Designing a minibinder against a DUF2190 domain-containing protein

The target is a DUF2190 domain-containing protein from Burkholderiaceae.

Target sequence: MAEANSIQMAKVLASPPVKLQPNERNGRSRIMFAQIVWISGQIGDTVYLGRIPAGARITGCWLNTAAGTASSTLAIGLRKASDKTVIDATGLAAATSIASAQKTDTISTGTLTKNGLSYVTQQEVDVYGTLAGAVTPVSPGQAIAVTVDYVSD

Starting binder sequence: SRIEIELDENARLEIFPEPKENGSLILAMNLEMDVVDGDYEEAYEKIEEAREIFEEAYEEFREEYLN

Backbone model:
Amino acid sequence: MAEANSIQMAKVLASPPVKLQPNERNGRSRIMFAQIVWISGQIGDTVYLGRIPAGARITGCWLNTAAGTASSTLAIGLRKASDKTVIDATGLAAATSIASAQKTDTISTGTLTKNGLSYVTQQEVDVYGTLAGAVTPVSPGQAIAVTVDYVSD
Amino acid sequence: SRIEIELDENARLEIFPEPKENGSLILAMNLEMDVVDGDYEEAYEKIEEAREIFEEAYEEFREEYLN
């Protein structure tokens, strides 16, 4: 395999030397954090929570909510950033109660992340929520926060 | 009425209202940041700083959109 080794050796012996790109072998840990106050949200409404670049590996998702309406839930999903085509409406969280103040680790319920699945984004995506079960309050609304941890190349 | 703030070179914050056609209204904050050297404690401190800014923006939002 003299030709294959010669190509790699030519990179090493070049002047100035050609370096292999370090970012091709390392990921950066990143956080997408969203905080909203949702006034008079209606069943079936969606909310934009943030954007994740292509090639990102999702490693965590947390939902933190103030108390809301009985039976209300929020699902957390992914859609294409480009045209808003839904990838998976529960990708990062199944419908999760937002009726009581609580913090929920949703990664184990998301259809793309449960059972130890390791989801990597195939394009730039929106992270979005879908309200179900009941409306959000009129005044002062409902505070909801979502944290998505990911590794991006 | 979008507010954009760089908390530092590794953290960027946006705050904006999102009125819906059905009459509902969202005041939103998005923060995207690097976790430098795996220091999640520092990252969460930046989240708390962002939440304080958001609460100030929320008070101004209420005056502008709900009055």
């Amino acid at each position: 395999m003299a030709e294959a080794n010669s190509i790699q050796m030519a990179k090493v012996l070049a002047s100035p030397p050609v370096k292999l790109q370090p970012n091709e072998r390392n990921g950066r840990s990143r956080i997408m954090f969203a905080q909203i106050v949702w006034i008079s949200g209606q069943i079936g409404d969606t909310v934009y929570l943030g954007r994740i670049p292509a090639g990102a590996r999702i490693t965590g998702c947390w939902l933190n909510t103030a108390a809301g309406t009985a039976s209300s839930t929020l699902a957390i999903g992914l859609r294409k950033a480009s045209d808003k085509t839904v990838i998976d409406a529960t990708g990062l969280a199944a419908a999760t109660s937002i009726a009581s103040a609580q913090k929920t680790d949703t990664i184990s319920t998301g259809t793309l992340t449960k059972n130890g699945l390791s989801y990597v984004t195939q394009q730039e995506v929106d992270v979005y929520g879908t309200l179900a079960g009941a409306v959000t309050p009129v005044s002062p609304g409902q505070a909801i926060a979502v944290t998505v941890d990911y590794v991006s190349d | 009425s979008r507010i954009e703030i760089e908390l530092d070179e590794n953290a960027r914050l946006e705050i904006f209202p999102e009125p819906k056609e059905n009459g509902s209204l969202i005041l939103a904050m998005n923060l995207e940041m690097d976790v430098v050297d795996g220091d999640y404690e520092e990252a969460y401190e930046k989240i708390e700083e962002a939440r304080e800014i958001f609460e100030e923006a929320y008070e101004e939002f209420r005056e502008e959109y709900l009055n």

All structures and binding effects described here are computed predictions, not measurements.

True or false: relative to the starting binder, the first reference, D37G is predicted to favor binding.

Prediction: True. Position 37 lies in a binder loop, where neither aspartate nor glycine keeps a steady hold on the target, so contacts do not explain the gain. Glycine may let the loop turn more easily. D37G is carried forward.

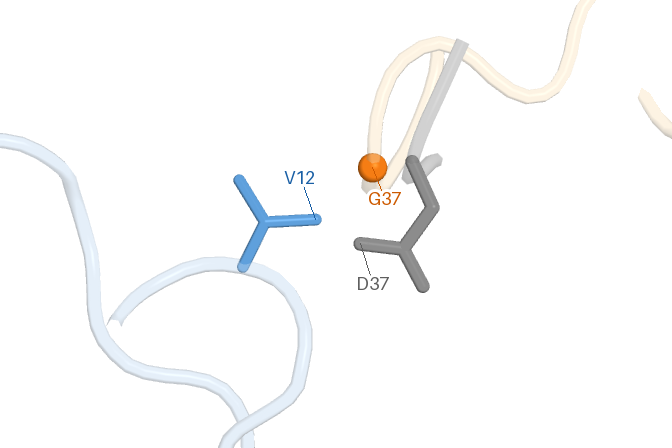
D37G near target V12, with the old side chain in gray, the new one in orange and target residues in blue. Throughout, dashed lines are the polar contacts of just the one model drawn; some don't hold up in repeat predictions, and the text doesn't count them.

Should I expect M33G to leave binding intact, or alter it?

Prediction: Alter it, much for the worse. In the binder's third strand, M33 makes a backbone hydrogen bond with target I31 and rests its side chain against that residue. With glycine, the binder cannot be placed reliably on the target. Glycine offers no side chain and is a poor strand former, so both packing and pairing probably suffer. The reference stays.

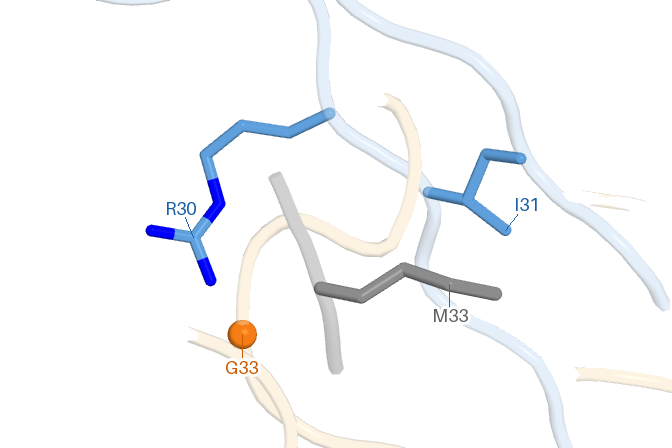
M33G, laid onto the earlier design's pose, with target R30 and I31.

How does D34Q+L66Y look for binding?

Prediction: Poor; binding deteriorates sharply. In the binder's third strand, D34 forms a salt bridge with target R30, whereas neutral Q34 lies against target R28. Binder V35 also loses contact with R30. At the binder's tail, Y66 keeps leucine's contact with target I39, adds S139 and hydrogen-bonds to the V138 backbone. The lost charge pair may outweigh these additions, but the changes are not tested separately. Neither is kept.

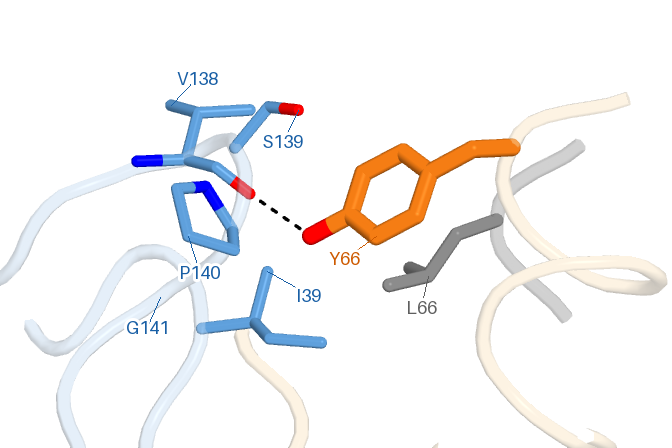
L66Y with target I39, V138, S139, P140 and G141.

How does the I47F+L66Q candidate compare with the reference in predicted affinity?

Prediction: It falls far short. In the reference, I47 of the binder's helix meets target F33, and binder L66 meets target I39. The candidate has no dependable bound arrangement. A ring may fit badly at 47, or polar glutamine may suit I39 poorly, and the pair cannot tell us which. Both are dropped.

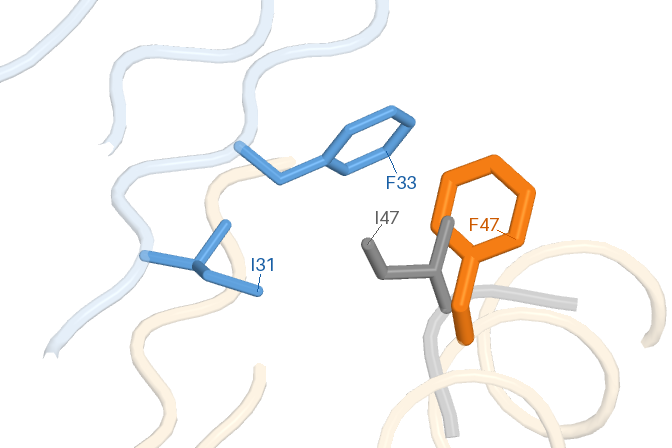
I47F with target I31 and F33.

True or false: relative to the reference, S24T+R51Q is expected to favor binding.

Prediction: False; it disfavors binding. Binder S24, in the third strand, only grazes the target, while T24 sits against target S40 and hydrogen-bonds to its backbone and to target D45. On the binder's helix, Q51 preserves arginine's packing with target F33 and hydrogen bond to Q35. These contacts do not account for the decline. The reference stands.

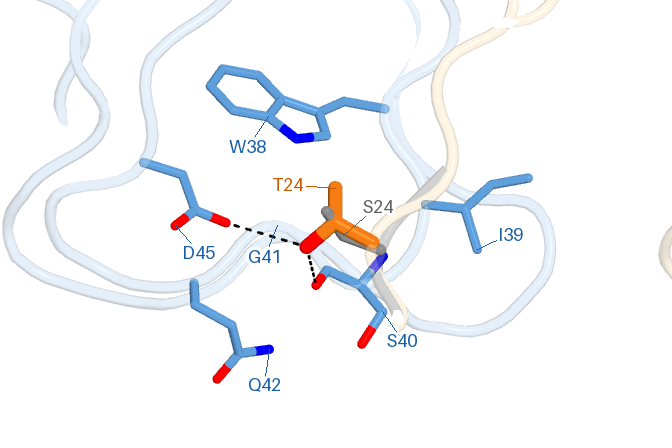
S24T with target W38, I39, S40, G41, Q42 and D45.

Should I expect L25P+L31F to preserve binding, or shift it?

Prediction: Shift it, for the worse. Both positions are in the binder's third strand. F31 keeps leucine's backbone bond and packing with target F33, but P25 loses the backbone bond to target I39 and merely brushes it. Binder M33 and F61 lose target I31 and I39, respectively, although contacts appear at target Y48 and Q35. Proline lacks a backbone NH for strand pairing, making it a plausible but unproven cause. The pair is set aside.

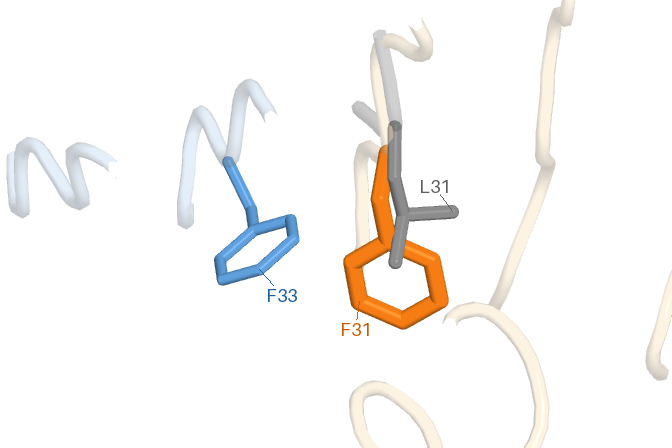
L31F with target F33.

How does M29F look for binding?

Prediction: Poor; binding deteriorates greatly. M29, midway along the binder's third strand, pairs with the backbone of target Q35 and leans on target F33. The candidate yields no trustworthy complex, suggesting that flexible methionine fits where a rigid ring cannot. M29 stays.

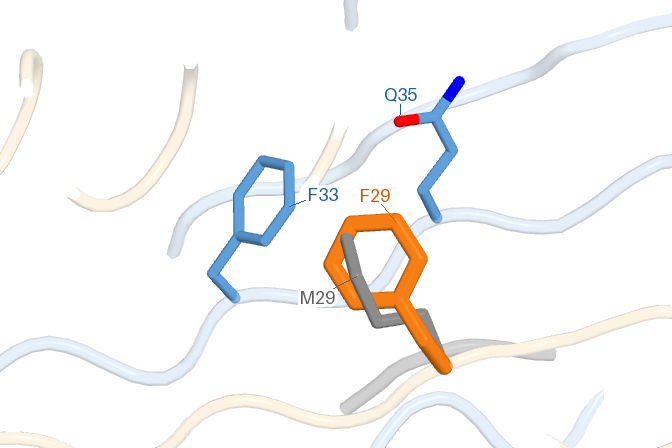
M29F with target F33 and Q35.

How does I47E compare with the reference in modelled affinity?

Prediction: It falls well short. On the binder's helix, glutamate still touches target F33 as isoleucine does, but binder V35 and F54 lose contact with target R30 and I36, respectively. The large drop probably reflects the cost of putting a charge in a hydrophobic patch. I47 is retained.

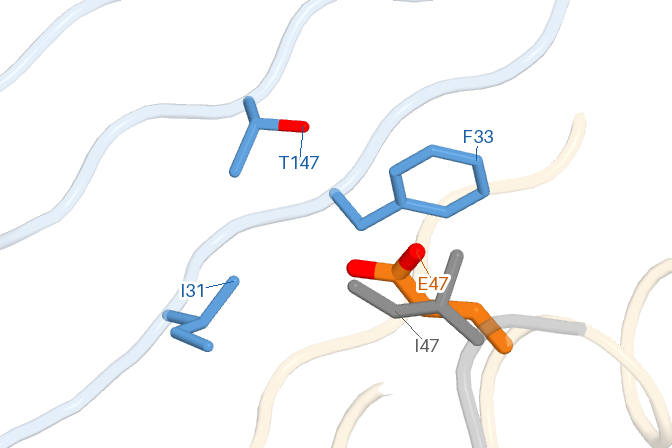
I47E with target I31, F33 and T147.

True or false: relative to the reference, F16W is predicted to favor binding.

Prediction: True. In the reference, F16 of the binder's second strand has no lasting target contact, whereas W16 settles against target Y48. The larger ring probably reaches the tyrosine more readily, and the gain comes despite binder F61 losing target I39. F16W joins D37G in the reference.

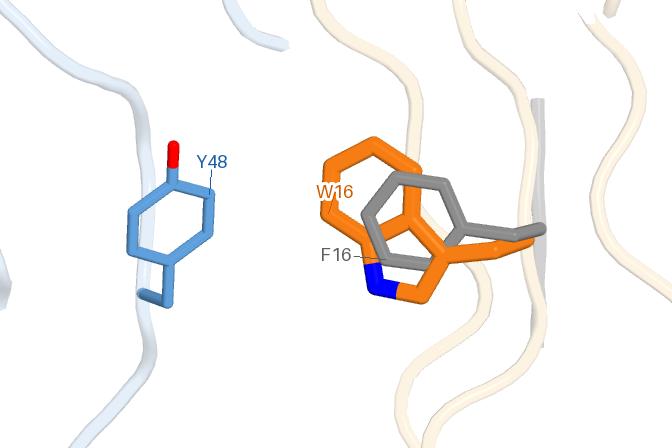
F16W with target Y48.

Should I expect E18F to leave binding intact, or alter it?

Prediction: Alter it, severely for the worse. Neither residue engages the target consistently from this spot in the binder's second strand, so the contacts leave the loss unexplained. E18 stays.

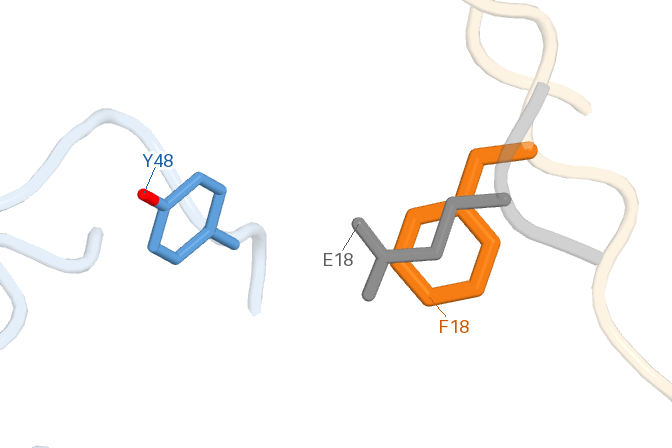
E18F with target Y48.

How does N10Y+R51Q look for binding?

Prediction: Promising; binding improves. Binder loop position 10 makes no steady target contact before or after, and helix residue Q51 keeps arginine's contacts with target F33 and Q35, so no mechanism is evident. R51Q also appears in the unsuccessful S24T+R51Q candidate, and neither present change can be credited alone. Both enter the reference.

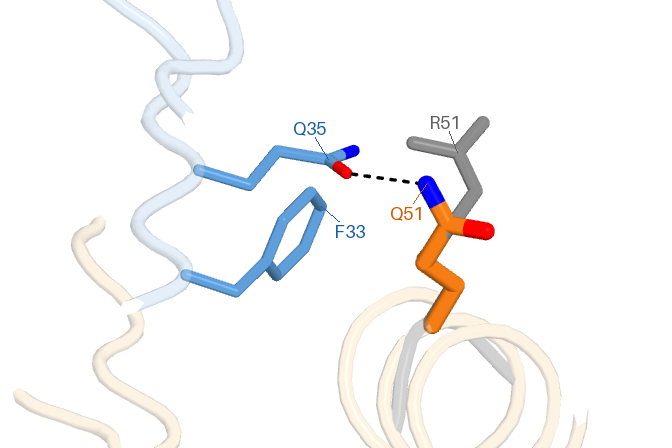
R51Q with target F33 and Q35, the old binder laid onto the new pose.

How does M33W compare with the reference in predicted affinity?

Prediction: It falls far below it. The binder's third strand keeps its backbone bond to target I31, but tryptophan loses methionine's packing there. Binder V35 also loses target R30, while binder L31 gains target F33. Together with M33G, this suggests that the site needs a side chain that fits against I31, and that bulk is no substitute. M33 is retained.

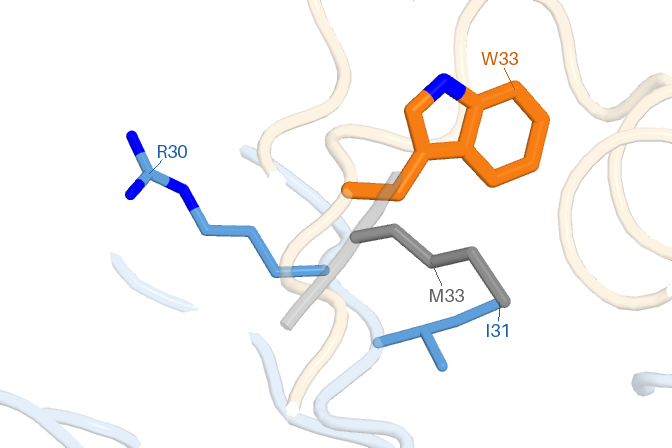
M33W with target R30 and I31.

True or false: relative to the reference, E6Q is expected to favor binding.

Prediction: False; binding is essentially unaffected. Position 6, in the binder's first strand, has no regular target partner with either residue, so its charge seems unimportant. Binder F54 loses target I36 at no clear cost. The change is not adopted.

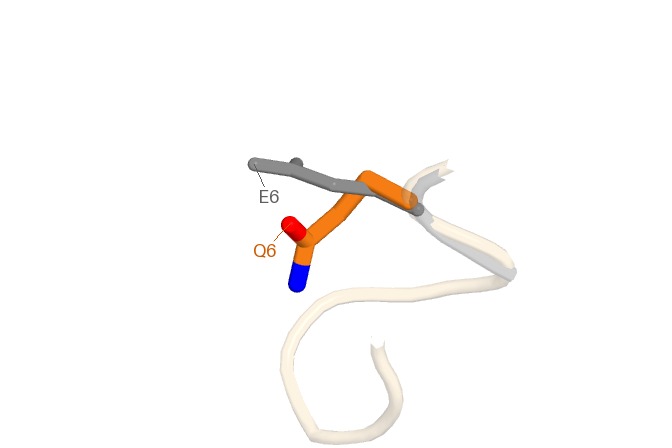
E6Q, with no target residue close enough to draw.

Should I expect I53L to preserve binding, or shift it?

Prediction: Preserve it, more or less. This swap of similar hydrophobic residues in the binder's helix moves the modelled pose, but neither side chain holds onto the target. The reference is unchanged.

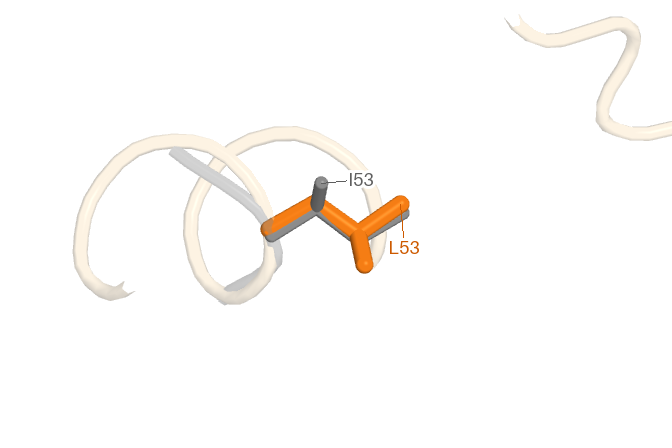
I53L, the old binder laid onto the new pose, with no target residue near enough to draw.

How does M33H+I47F look for binding?

Prediction: Poor; binding deteriorates steeply. In the reference, binder strand residue M33 covers target I31 and helix residue I47 covers target F33. With rings at both positions, no convincing bound pose emerges. This agrees with earlier losses at each site, though the blame cannot be divided. Neither change is kept.

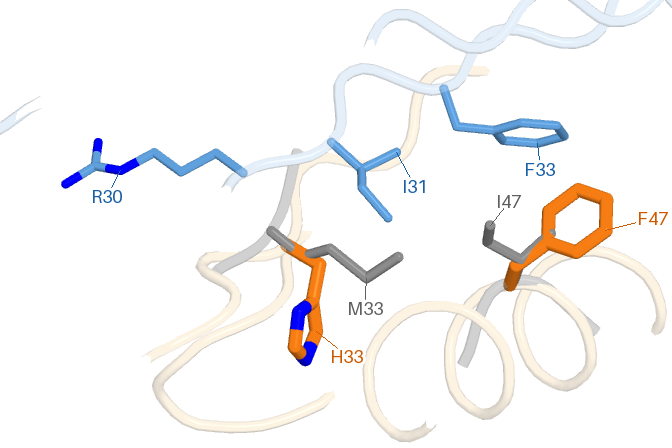
M33H+I47F with target R30, I31 and F33.

How does R12Y compare with the reference in computed affinity?

Prediction: It matches the reference closely. Neither arginine nor tyrosine makes a sustained target contact from this position in the binder's second strand, which may be why so different a side chain is tolerated. R12 stays.

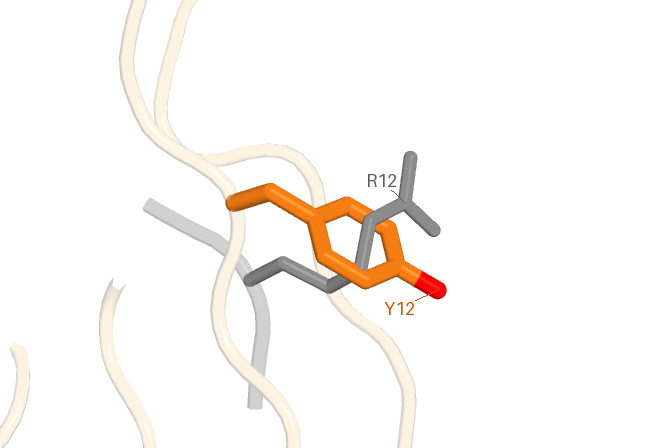
R12Y, with no target residue within drawing range.

True or false: relative to the reference, I47W+Q51L is predicted to favor binding.

Prediction: False; it disfavors binding. On the binder's helix, W47 keeps target F33 and also reaches V12 and T147. Binder L51 touches target Q35 but cannot hydrogen-bond to it as glutamine does, and loses F33. Elsewhere the binder gains packing at target M9 and F33, while its F54 and L66 lose target I36 and I39, respectively. The added hydrophobic contact apparently fails to repay these losses. Both changes are dropped.

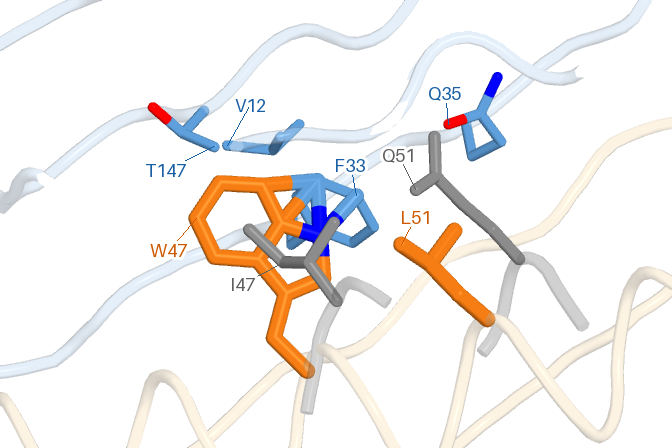
I47W+Q51L with target V12, F33, Q35 and T147.

Should I expect I5A to leave binding intact, or alter it?

Prediction: Leave it about intact. Position 5, in the binder's first strand, has no stable target contact as isoleucine or alanine. Binder L31 gains packing against target F33 without evident benefit, and the reference stands.

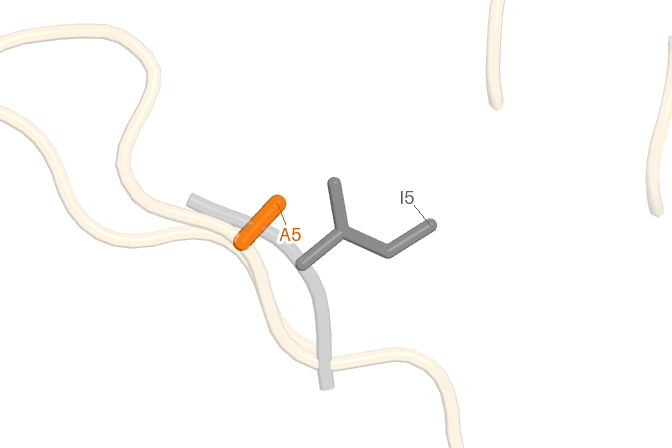
I5A, with no target residue close enough to show.

The best design overall is N10Y+F16W+D37G+R51Q. It is predicted to bind far better than the starting binder, and its interface is modelled with confidence.

Final binder sequence: SRIEIELDEYARLEIWPEPKENGSLILAMNLEMDVVGGDYEEAYEKIEEAQEIFEEAYEEFREEYLN

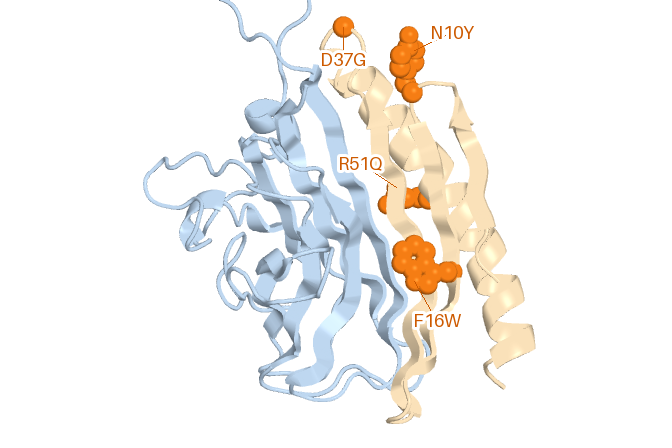
The whole final complex, with the target in pale blue, the binder in pale orange and side chains that differ from the start as orange spheres.

The predictions favor a binder that pairs a strand with the target's, using backbone hydrogen bonds from binder L25, L27, M29, L31, M33 and V35 to target I39, V37, Q35, F33, I31 and S29, respectively. They favor nonaromatic hydrophobic side chains at three binder positions: methionine at 33 against target I31, and methionine at 29 and isoleucine at 47 against target F33. Binder I26, Y40, F54, Y58, F61 and L66 extend the hydrophobic cover, though none is varied alone.

Around this core, the favored design has tryptophan at 16 for target Y48, acidic residues at 32 and 34 for target R30 (D34 also reaches target R28), and a side chain at 51, such as glutamine, that can hydrogen-bond to target Q35. The predictions also prefer glycine at binder position 37 and glutamate over phenylalanine at 18, for reasons the contacts do not reveal.

They argue against glycine or tryptophan at binder position 33, phenylalanine at 29 and glutamate at 47. Less certainly, because the evidence comes from paired changes, they discourage proline in the pairing strand, rings at 47 and loss of the charge at 34. Extra contacts alone are no assurance of better predicted binding.